Researcher: How does a small protein grip a surface that mixes an exposed strand edge, oily helical side chains and scattered polar groups? That is the problem on this Nudix hydrolase domain-containing protein from Bacillaceae.

The target sequence is MKEYVVGLIFDNNMEHVLMLKRAKEPYGDLYNGVGGKIEPTESPKEAMIRETEEEIGLTPEFFTKTNHLLSLTLPTSVQLEVFYSILNVDKETLIFEKETREGILEWLSIKEDNLLDASNSLIAGDGNIAYFTQFALNLENK

The starting 75-residue minibinder is MREKVRIYFEDGYVYFIVDGKVIKFPSKEALKYLSPKYAGIILLLLAFNKNKEKAKVEIEDEEFLEKLRKYLEER

Predicted structure:
């Protein structure tokens, strides 16, 4: 069983999502959420928190919430635990390095960058990110 | 013990597993019973099925669980 987390990090008004443009295959040059493999000793939420700190440098106090959105199980023995987080400050006040070991961090506008379009070819996951983003917006009444 | 809604798509049907019971809809009819809030989950499952991948989603959503329970009580 391969178990992974992926996180959608929203700005405080849920108009943007912080995305990682991966440097390496299999998703080279595509935007994805922050995430990675769940280690045997941690819960999915602990893994999400760890991956967020490792890849972005943000700890839980930067968010009003970090919620589990859904568990997705594929027949190929892959399990994906999806989370979303909402910043508690204006994203323009954050200072962090855009270039990371995993790729380049960028804020994408949900509207202007077409994040809700499942056919958006710049986004990894074959449209999954669009569905996850819409679901999180719906839960938050946006 | 937390209650989860399990959702999957198989052979033209959407299945919801609630309280050990199975609710089965043709995919067209499943959309009839969903609020816009949850329609994205069905669209996600249909997208996987179009790519010939049978996926399963689990959520912990008390409001949705109660909606499905009311459906079972009315049927």
């Amino acid at each position: 069983m391969k178990e992974y987390v992926v996180g959608l990090i929203f700005d405080n008004n849920m108009e943007h999502v912080l995305m990682l443009k991966r440097a390496k295959e299999p998703y080279g040059d595509l935007y994805n959420g922050v995430g990675g493999k769940i280690e045997p000793t941690e819960s999915p939420k602990e893994a999400m928190i760890r991956e967020t700190e490792e890849e972005i440098g943000l700890t839980p106090e930067f968010f009003t919430k970090t919620n589990h959105l859904l568990s997705l199980t594929l027949p190929t023995s892959v399990q994906l635990e999806v989370f979303y987080s909402i910043l508690n400050v204006d994203k323009e006040t954050l200072i962090f390095e855009k270039e990371t070991r995993e790729g380049i961090l960028e804020w994408l506008s949900i509207k202007e960058d077409n994040l809700l379009d499942a056919s958006n070819s710049l986004i990894a996951g074959d449209g999954n990110i669009a569905y996850f983003t819409q679901f999180a917006l719906n839960l938050e009444n946006k | 013990m937390r209650e989860k809604v399990r959702i999957y798509f198989e052979d033209g049907y959407v299945y919801f597993i609630v309280d050990g019971k199975v609710i089965k809809f043709p995919s067209k009819e499943a959309l009839k019973y969903l609020s816009p809030k949850y329609a994205g989950i069905i669209l996600l499952l249909l997208a996987f099925n179009k790519n010939k991948e049978k996926a399963k989603v689990e959520i912990e959503d008390e409001e949705f669980l109660e909606k499905l329970r009311k459906y079972l009580e009315e049927r």

Modeller: All structures and binding effects here come from computation, not experiment. The binder's helix 2 lies against the target's Y131, F132 and F135, while its strand 4 pairs with the target's backbone at S71 and T73.

Researcher: What do K37V and Y38M do together in the binder's helix 2?

Modeller: Predicted binding is reduced. Originally K37 touches the target's N138 and L139, with a backbone hydrogen bond to N138, and Y38 rests on F135. The variant has no reliable modelled placement, so its contacts are unknown and neither substitution can be singled out.

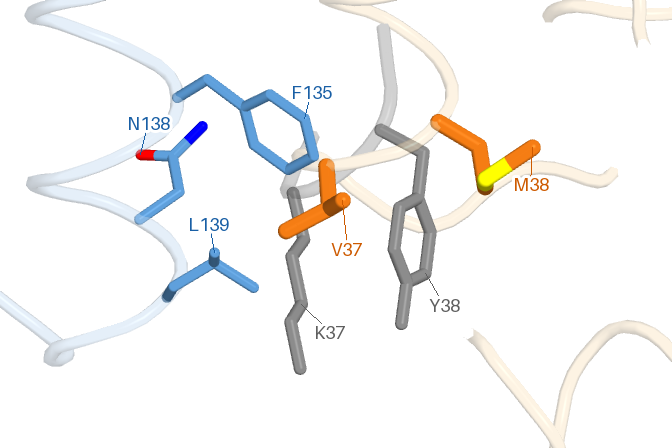
K37V and Y38M near target F135, N138 and L139, with old side chains gray, new ones orange and target residues blue. In every panel, a dashed line is a polar contact in that particular model; the text counts only contacts that most of the models share.

Researcher: And K56I, in strand 4?

Modeller: It is a better predicted binder and becomes the current lead. The backbone hydrogen bond to target T73 stays, although lysine's packing against T73 goes. With no new contact to credit, one possibility is that beta-branched isoleucine steadies the strand.

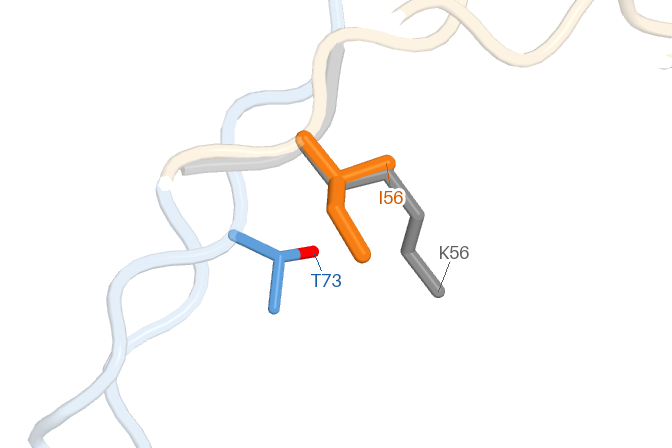
K56I beside target T73.

Researcher: What about L43F, in helix 2?

Modeller: Predicted binding is essentially unchanged, so leucine stays. Both side chains lie against target Y131, and the aromatic ring finds no additional partner.

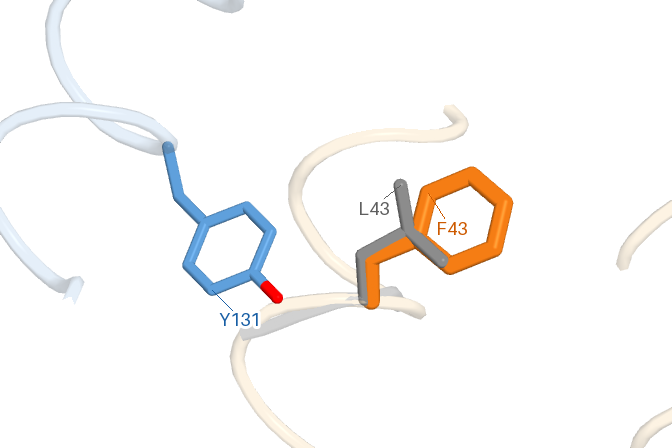
L43F beside target Y131.

Researcher: Suppose L43M is combined with A55S, in the loop before strand 4?

Modeller: The predicted effect is negative. Methionine keeps leucine's contact with target Y131, and serine, like alanine, only grazes L72, T73 and L74. A hydroxyl may be unwelcome near those leucines, but this pair cannot establish that.

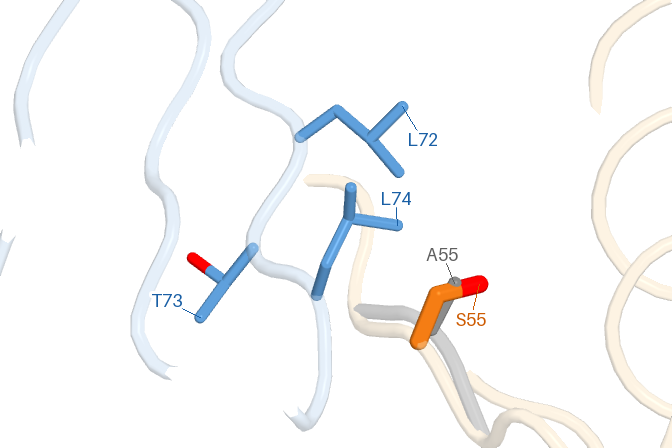
A55S near target L72, T73 and L74.

Researcher: How does I56P fare in the strand?

Modeller: It is a poorer predicted binder. A backbone hydrogen bond to target T73 persists, and the binder's F48 and E53 gain contact with P75. Proline lacks an amide hydrogen and restricts the backbone, so it may suit this strand less well than isoleucine.

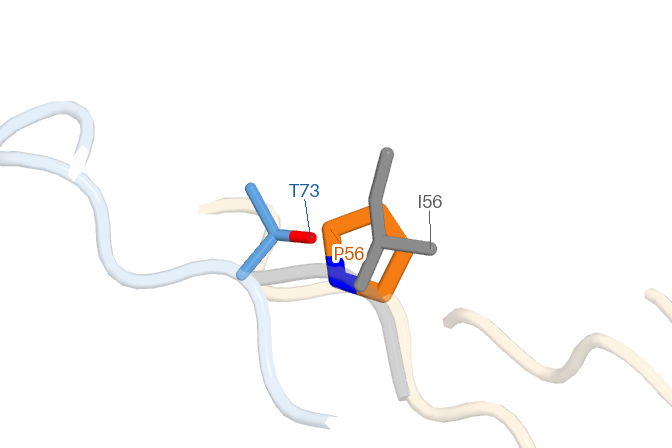
I56P beside target T73.

Researcher: What happens with S27A in helix 1 and F48H in helix 2?

Modeller: Predicted binding is improved, and both enter the current lead. Position 27 has no consistent target contact either way. At 48, phenylalanine's packing on target L72, L74 and N128 gives way to a histidine hydrogen bond with N128. Matching that amide with a polar ring plausibly helps, though S27A could contribute through the fold.

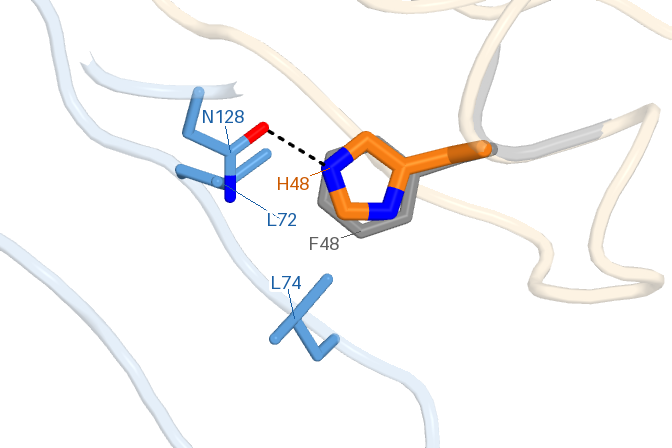
F48H with target L72, L74 and N128.

Researcher: And L44W in helix 2, with V57L in strand 4?

Modeller: The predicted effect is strongly negative. In the current lead, L44 nestles against target Y131 and F132, while V57 skims L70, S71 and L72. The variant's position on the target is uncertain. Tryptophan may be too bulky, or leucine may weaken the strand.

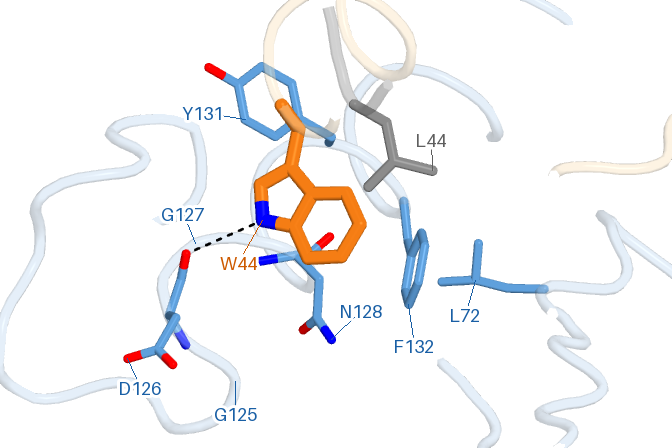
L44W among target L72, N128, Y131, F132 and neighbouring residues.

Researcher: What about I41A with L44M, both in helix 2?

Modeller: Predicted binding is reduced. Alanine still touches target F135, but methionine keeps only Y131 of leucine's aromatic partners, and binder I59 loses L70. New hydrogen bonds, from binder H48 to target D126's backbone and from binder E53 to target T76, apparently cannot compensate for the thinner hydrophobic packing. The substitutions' separate shares are unknown.

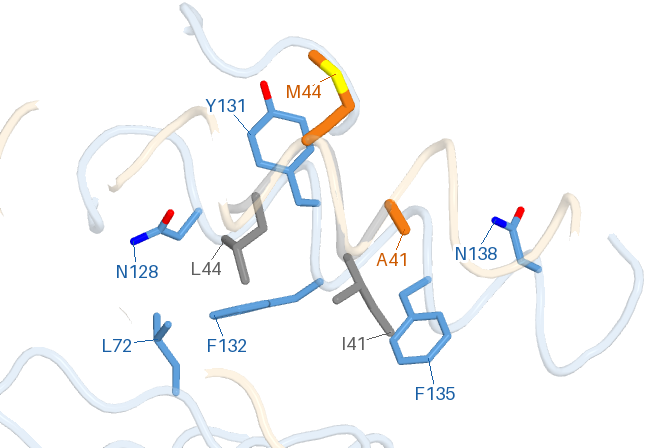
I41A and L44M near target Y131, F132 and F135.

Researcher: How does K37H in the helix combine with E58Y in the strand?

Modeller: That variant is a much poorer predicted binder. Histidine still touches target N138 and gains a hydrogen bond to its backbone, but loses lysine's contact with L139. Tyrosine retains the backbone pairing with S71 and adds packing there. Losing L139 may matter, though both substitutions also remove a charge.

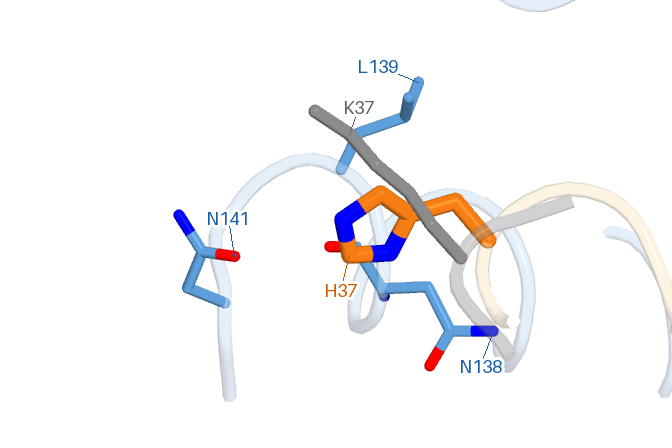
K37H near target N138, L139 and N141.

Researcher: What does A55L do in the loop?

Modeller: Predicted binding is sharply reduced. Where alanine only brushes the target's strand, leucine presses on L72 and L74. Binder H48 gains packing on N128, but L44 loses F132. The extra bulk probably shifts helix 2 away from its fit against the aromatic residues.

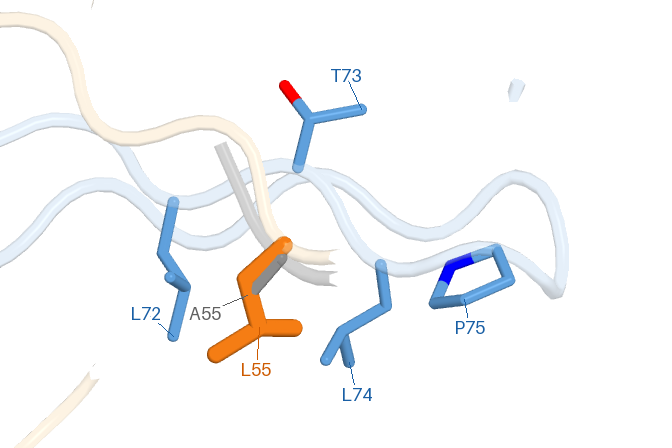
A55L beside target L72, T73, L74 and P75.

Researcher: And H48V, in helix 2?

Modeller: The predicted effect is negative. Valine cannot make histidine's hydrogen bond to target N128 and scarcely reaches L74 or N128. This supports the idea that the position benefits from reach and a polar group.

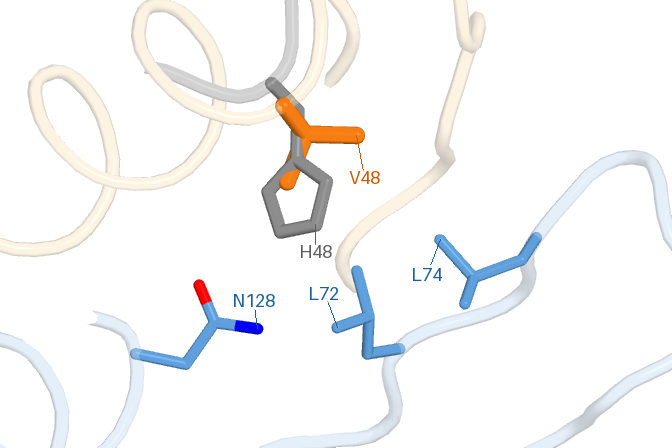
H48V near target L72, L74 and N128.

Researcher: What about its helical neighbour, with A47G?

Modeller: It makes a poorer predicted binder. Alanine's methyl rests on target Y131, whereas glycine has no lasting contact. Glycine may also loosen the helix.

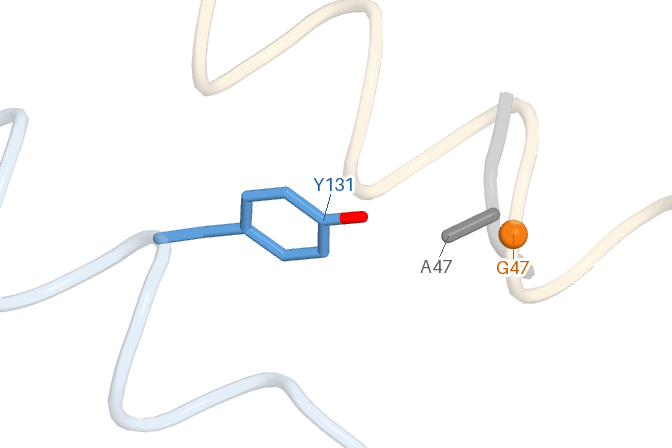
A47G beside target Y131.

Researcher: How does E58Y behave alone?

Modeller: Predicted binding is reduced, though less than when K37H accompanies it, suggesting histidine adds its own penalty. The backbone bond to target S71 remains and the ring adds packing on S71. These contacts do not explain the loss.

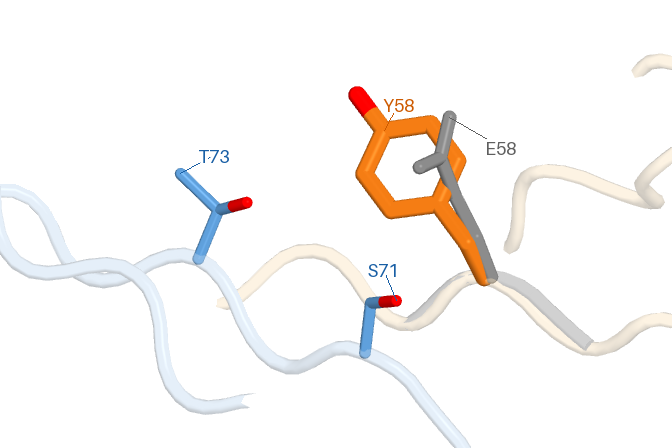
E58Y beside target S71 and T73.

Researcher: And K37V in the helix, with I56Q in the strand?

Modeller: The predicted effect is negative. Valine keeps lysine's contacts with target N138 and L139 and adds F135, while glutamine preserves the backbone bond to T73. The cost could lie in losing lysine's charge or isoleucine's strand preference, but the contacts leave that open.

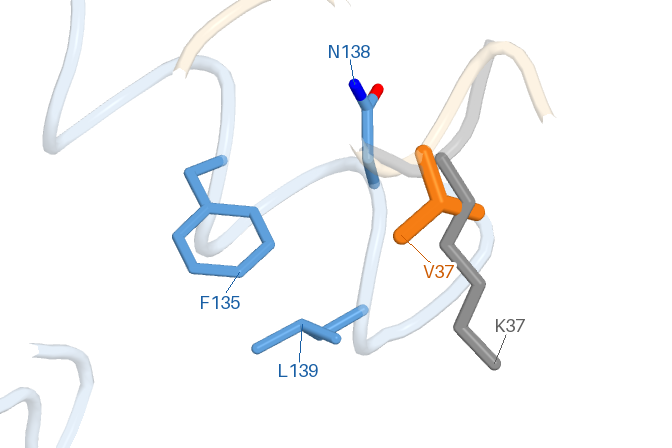
K37V near target F135, N138 and L139.

Researcher: What does L43M do by itself?

Modeller: Predicted binding is about the same, and the current lead stands. Methionine, like leucine, lies on target Y131. This points to A55S as the liability in the earlier pair, although the lead has changed since then.

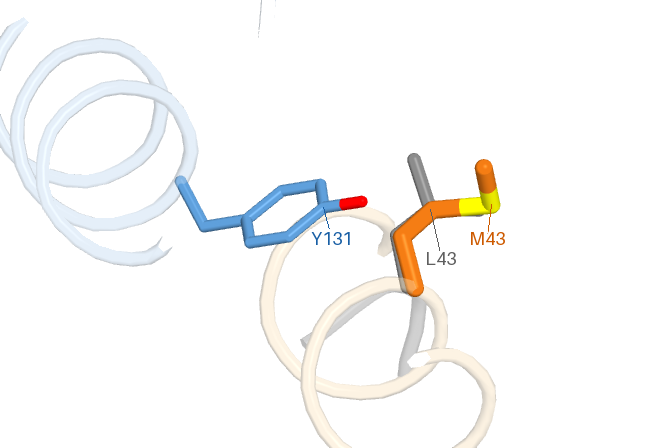
L43M beside target Y131.

Researcher: What about G40P with A47R, both in helix 2?

Modeller: Predicted binding is greatly improved, and this becomes the current lead. Glycine hardly meets target Y131, whereas proline sits against Y131, Q134 and F135. Arginine keeps alanine's Y131 contact, reaches A118 and hydrogen bonds to the backbones of A118 and D126. Binder I59 loses F135. Proline's ring probably fills spare room while arginine donates to loop carbonyls, but neither can be credited separately.

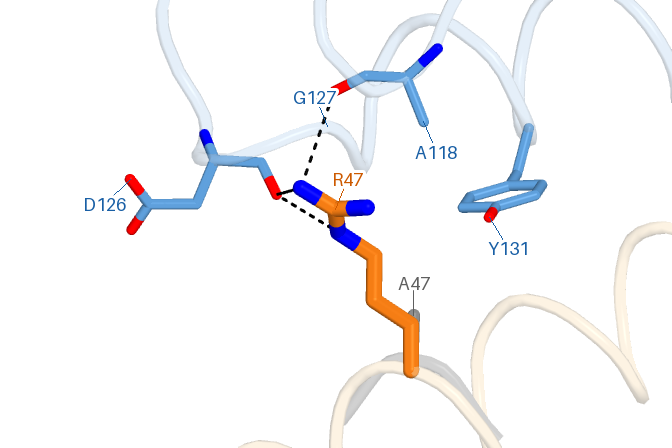
A47R with target A118, D126, G127 and Y131.

Researcher: Which design is best overall?

Modeller: That last variant, carrying S27A, G40P, A47R, F48H and K56I. It is a much better predicted binder than the start, with a confidently modelled interface.

Its sequence is MREKVRIYFEDGYVYFIVDGKVIKFPAKEALKYLSPKYAPIILLLLRHNKNKEKAIVEIEDEEFLEKLRKYLEER

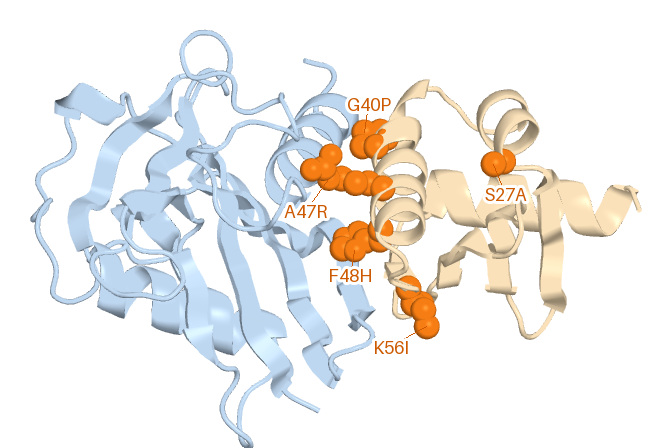
The final complex, with the target pale blue, the binder pale orange and side chains that differ from the start as orange spheres.

Researcher: So what does this target want from a binder?

Modeller: The predictions favor a closely fitted hydrophobic helix face, with binder Y38, P40, I41 and L44 covering target Y131, F132 and F135. Position 43 accepts leucine, methionine or phenylalanine. Around that patch they favor polar reach: R47 to the backbones of target A118 and D126, H48 to N128, and K37 retained beside N138 and L139. In the binder's strand, I56 and E58 pair with target T73 and S71, while V57 and I59 cover L70.

They argue against bulk at binder position 55, proline at 56, glycine at 47, valine at 48 and tyrosine at 58. Replacing K37 or L44 also looks risky, though that evidence comes only from paired substitutions.